Client: Which surface of the target, a bacterial cupin type-2 domain-containing protein, does this nanobody cover?

Target: MNLFDNVPTNLPSELVEVLAEGQSVRIERIVSTGHTTEPGTWYDQEQDEWVVVLKGEAKLSFDDGEPVTMKPGDHLLIPAHRRHRVEWTTKKEPTLWLAVFFEKVSGTFLAE

Starting nanobody: EVQLVESGGGLVQAGGSLRLSCVASGITSKYGKLAWYRQPPGNERDWVATIHGDNIFYADSVKGRFTVSRDNAKNTLYLQMNSLEPEDTATYYCWDSNHAIWGQGTLVTVSS

Consultant: It covers the target's strand from L15 to V18, the preceding loop from L11, nearby E21, R26 and E28, and loop residues from E38 to Q47. Numbering is sequential along each chain, not by an antibody scheme. All structures and binding changes here are computed, with none confirmed by measurement. Each trial is compared with the parent, the best design so far.

Client: The first trial is N98L in CDR3. The binder's N98 hydrogen-bonds to the backbone of target V16 and V18.

Consultant: This is predicted to impair binding. Leucine packs against target E17 but loses those bonds, suggesting that this strand needs a polar partner.

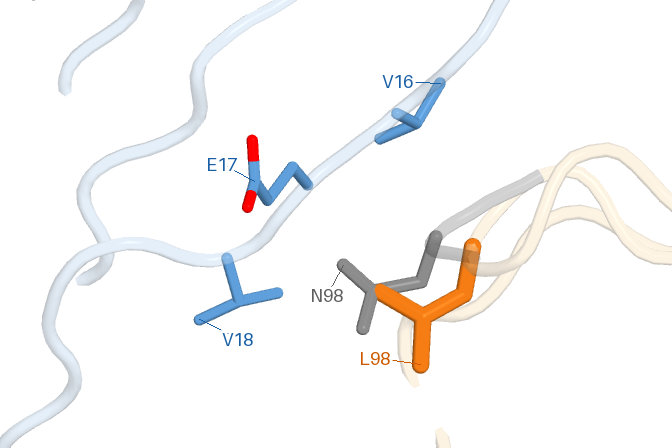
N98L beside target V16, E17 and V18, with the old side chain gray, the new one orange and the target blue. Dashes in these pictures mark polar contacts in a single prediction; the discussion ignores those that don't recur across predictions.

Client: What about W95N? This CDR3 tryptophan rests on target L11 and P12 and hydrogen-bonds to S13.

Consultant: It is a poorer predicted binder. Asparagine keeps the bond but gives up the packing, so the broad ring against this nonpolar patch probably matters.

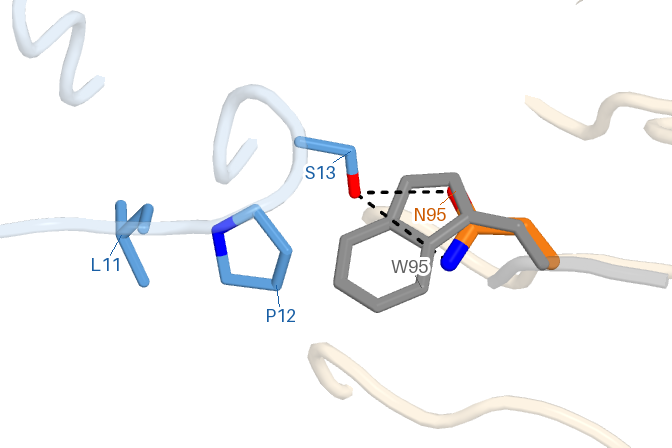
W95N with target L11, P12 and S13.

Client: In CDR2, T50 packs against and hydrogen-bonds to target E38. How does T50V fare?

Consultant: Predicted binding is about the same, and the parent stays. Valine, similar in shape, keeps the packing without the bond. The hydroxyl may be dispensable, though contacts around target S13 also shift.

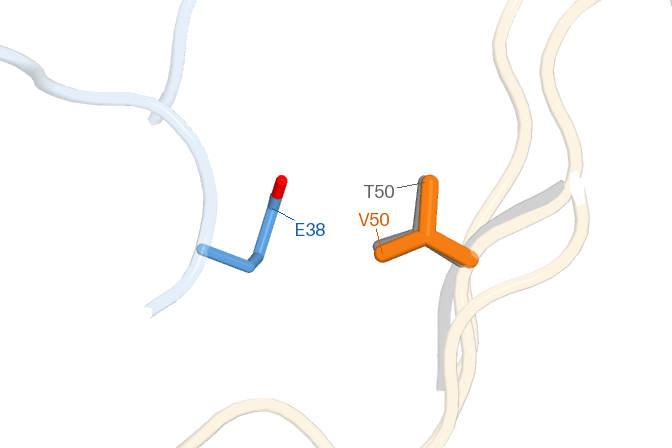
T50V with target E38.

Client: And N98T, replacing the asparagine that bonds to the backbone of target V16 and V18?

Consultant: Expect a weaker binder. Threonine keeps the backbone pairing with V16, but its other bond goes to V16 instead of V18. Polarity alone seems insufficient without the reach to V18.

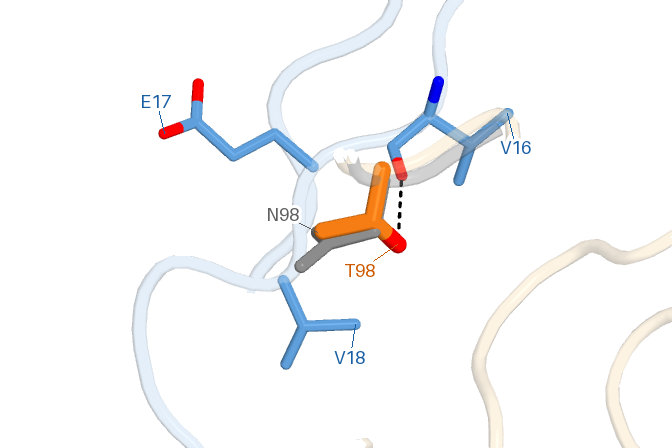
N98T with target V16, E17 and V18.

Client: Y31 in CDR1 lies against target E21 and R26. What does Y31R do?

Consultant: It is predicted to improve binding, and becomes the parent. Arginine packs on R26 despite their like charges, while the backbones of binder K30 and R31 hydrogen-bond to E21. Those bonds, and a positive charge facing a generally acidic target, may explain the gain. Binder Y37 also picks up a bond to target S13.

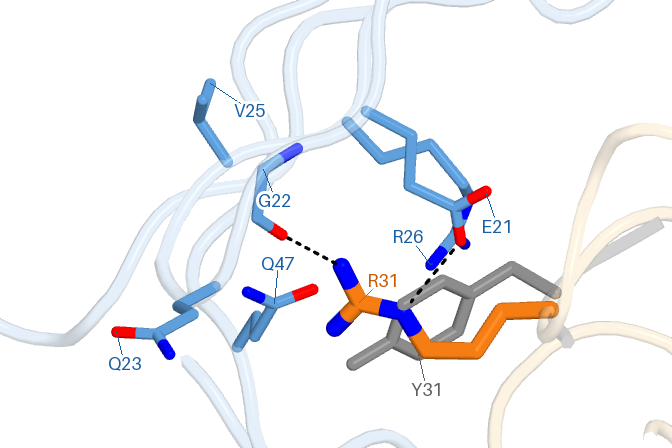
Y31R with target residues including E21 and R26.

Client: F57 in CDR2 packs against target T41, W42 and Y43. What happens with F57Q?

Consultant: The result is a poorer predicted binder. Glutamine touches T41 and bonds to the W42 backbone, but that apparently cannot replace the ring's packing on W42 and Y43.

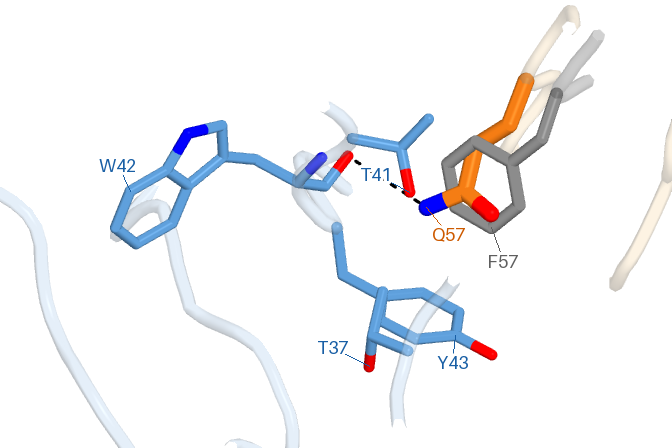
F57Q with target T41, W42 and Y43.

Client: Also in CDR2, H52 packs against and hydrogen-bonds to target E28 and Y43. How about H52W?

Consultant: This is predicted to impair binding severely. No reliable bound arrangement emerges, so new contacts cannot be described. Tryptophan may be too bulky for a site where histidine serves both polar partners.

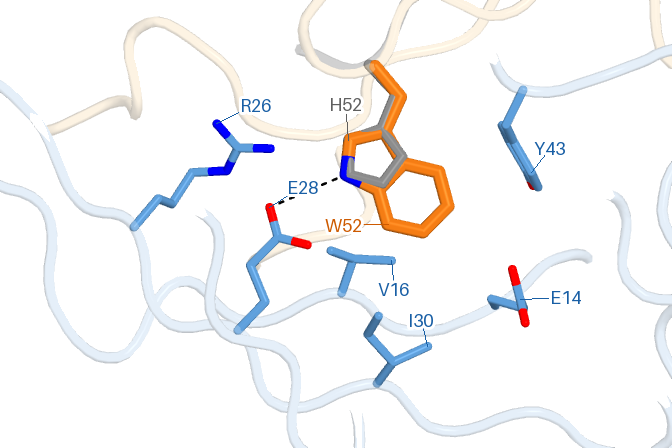
H52W with target residues including E28 and Y43.

Client: Would F57I suit the patch of target T41, W42 and Y43 that phenylalanine covers?

Consultant: It is expected to be a much weaker binder. Isoleucine only grazes them, and binder H52 loses its hold on Y43. Being hydrophobic is apparently not enough.

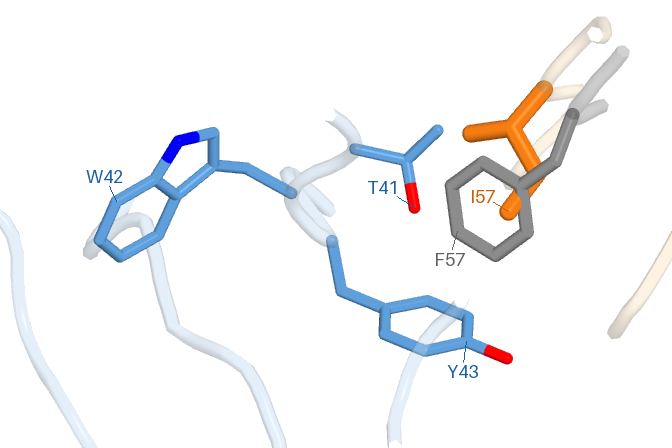
F57I with target T41, W42 and Y43.

Client: F57W puts a larger ring where phenylalanine meets those same target residues. What follows?

Consultant: This too is a far poorer predicted binder. Tryptophan keeps the packing and adds a bond to the W42 backbone, while binder Y37 and W95 lose contacts with target S13. The local contacts do not explain so large a drop.

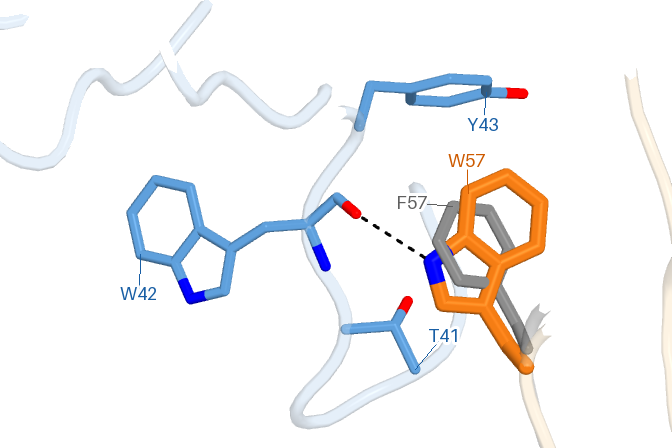
F57W with target T41, W42 and Y43.

Client: And F57V, with a small branched side chain replacing the ring on target T41, W42 and Y43?

Consultant: The replacement is predicted to impair binding greatly. Valine reaches only T41, and binder H52 again lets go of Y43. As with isoleucine, a poorly filled site may unsettle its neighbors.

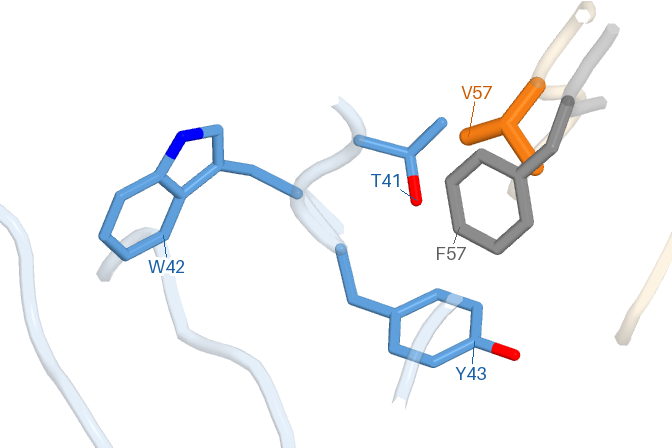
F57V with target T41, W42 and Y43.

Client: K33 in CDR1 forms a salt bridge with target E14 and packs on V16. What of K33V?

Consultant: Expect a far weaker binder, with no trustworthy model of the complex. Valine lacks both the reach and the charge of lysine, which this acidic surface probably requires.

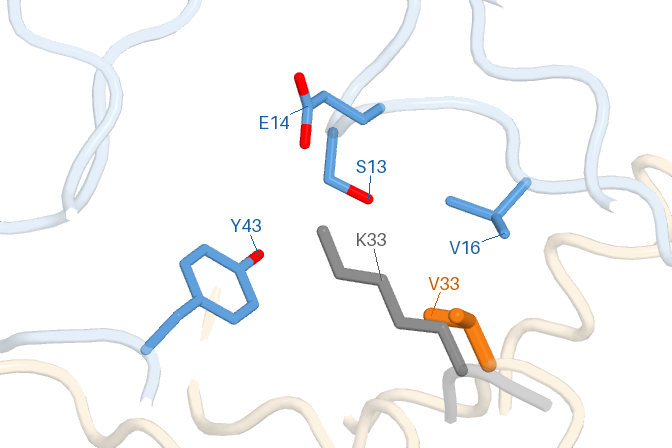
K33V with target residues including E14 and V16.

Client: The parent still has N98, bonded to the backbone of target V16 and V18. How does N98H compare?

Consultant: It is a better predicted binder and is carried forward alongside R31. Histidine keeps both bonds and adds packing on target E17 and V18. Leucine and threonine each lose the V18 bond, so keeping it while covering more surface is the likely advantage.

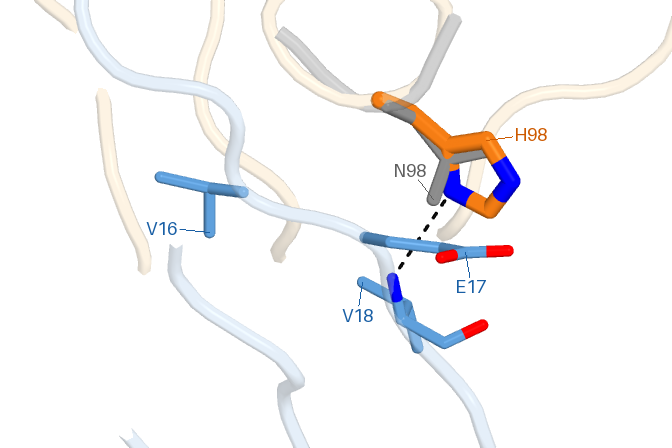
N98H with target V16, E17 and V18.

Client: In this parent, F57 touches target E38 as well as T41, W42 and Y43. What does F57M give?

Consultant: It is predicted to impair binding. Methionine retains only T41 and Y43, and binder K33 and T50 lose their polar links to E38. Taken together, the replacements here suggest that phenylalanine's particular size and flat shape matter.

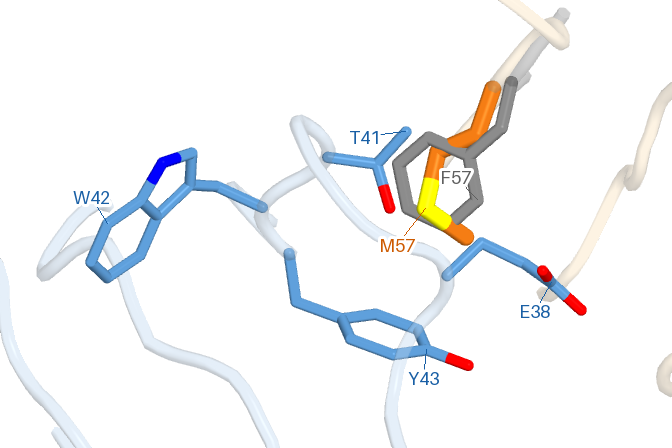
F57M with target E38, T41, W42 and Y43.

Client: N55 in CDR2 rests on target Y43 and hydrogen-bonds to the D44 backbone. What about N55I?

Consultant: A weaker binder is expected. Isoleucine packs on target Y43, D44 and Q45 but cannot make that bond, and the polar links to target E38 disappear too. Extra nonpolar contact seems a poor trade on this polar loop.

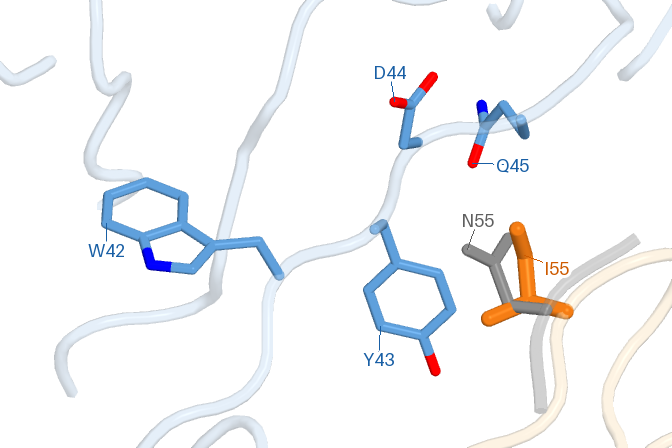
N55I with target Y43, D44 and Q45.

Client: W95 now packs on target P12 and S13 and hydrogen-bonds to S13. How does W95E do?

Consultant: It is a much poorer predicted binder. Like asparagine, glutamate keeps only the bond to S13. It also brings negative charge toward an acidic target, which may add to the cost of losing the ring.

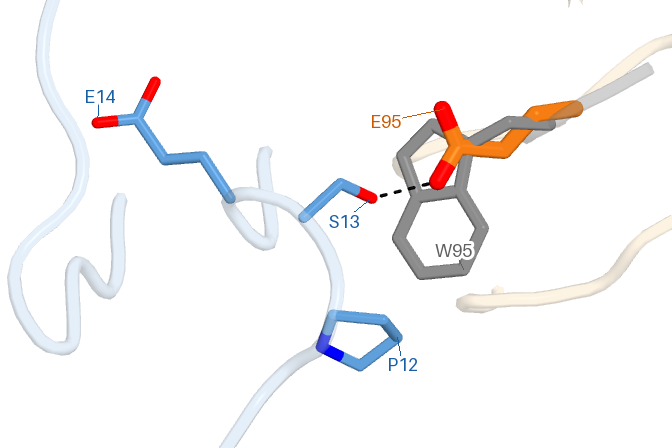
W95E with target P12, S13 and E14.

Client: S97 in CDR3 packs on target V16 and pairs with it backbone to backbone. What does S97H change?

Consultant: This is predicted to improve binding, and it is kept. Histidine preserves those contacts and restores a bond to the target E14 backbone that serine makes in the starting design. Binder K33 also gains a bond to target Y43. Both additions plausibly contribute.

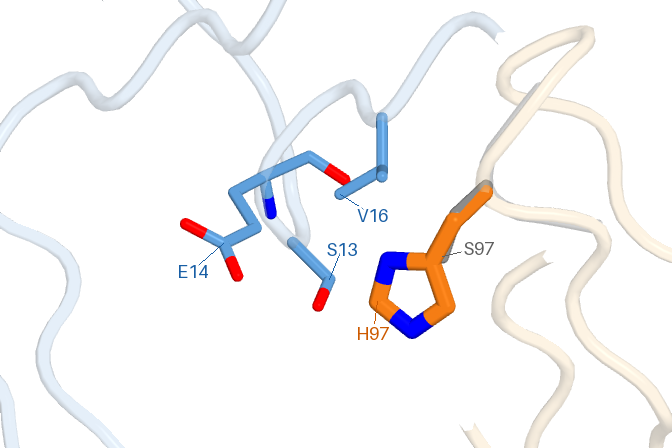
S97H with target S13, E14 and V16.

Client: Which design is best overall?

Consultant: The one combining Y31R, S97H and N98H. It is expected to be a much stronger binder than the starting nanobody, and its interface is modelled with confidence.

Final nanobody: EVQLVESGGGLVQAGGSLRLSCVASGITSKRGKLAWYRQPPGNERDWVATIHGDNIFYADSVKGRFTVSRDNAKNTLYLQMNSLEPEDTATYYCWDHHHAIWGQGTLVTVSS

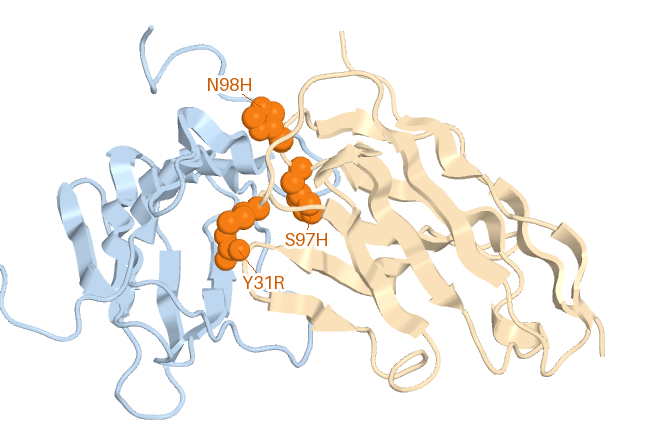
The final complex, with the target pale blue, the binder pale orange and the side chains that differ from the start as orange spheres.

Client: So what does this target want from a binder?

Consultant: The predictions favor positive charge toward its acidic surface: lysine at binder position 33, bridging target E14 and E38, and arginine at 31, near target E21. Along the target's E14 to V18 stretch, they favor histidines at binder 97 and 98, which combine packing with bonds to the target backbone.

They also favor closely fitted rings: binder W95 on target P12, F57 across target T41 to Y43, and H52 against target E28 and Y43. Binder 55 does better with asparagine, bonded to the target D44 backbone, than with isoleucine, while 50 accepts threonine or valine.

The changes they disfavor are enlarging the rings at binder 52 or 57, removing those at 57 or 95, putting an acid at 95, swapping the lysine at 33 for a short nonpolar residue, and giving up the bonds that 55 and 98 make to the target backbone.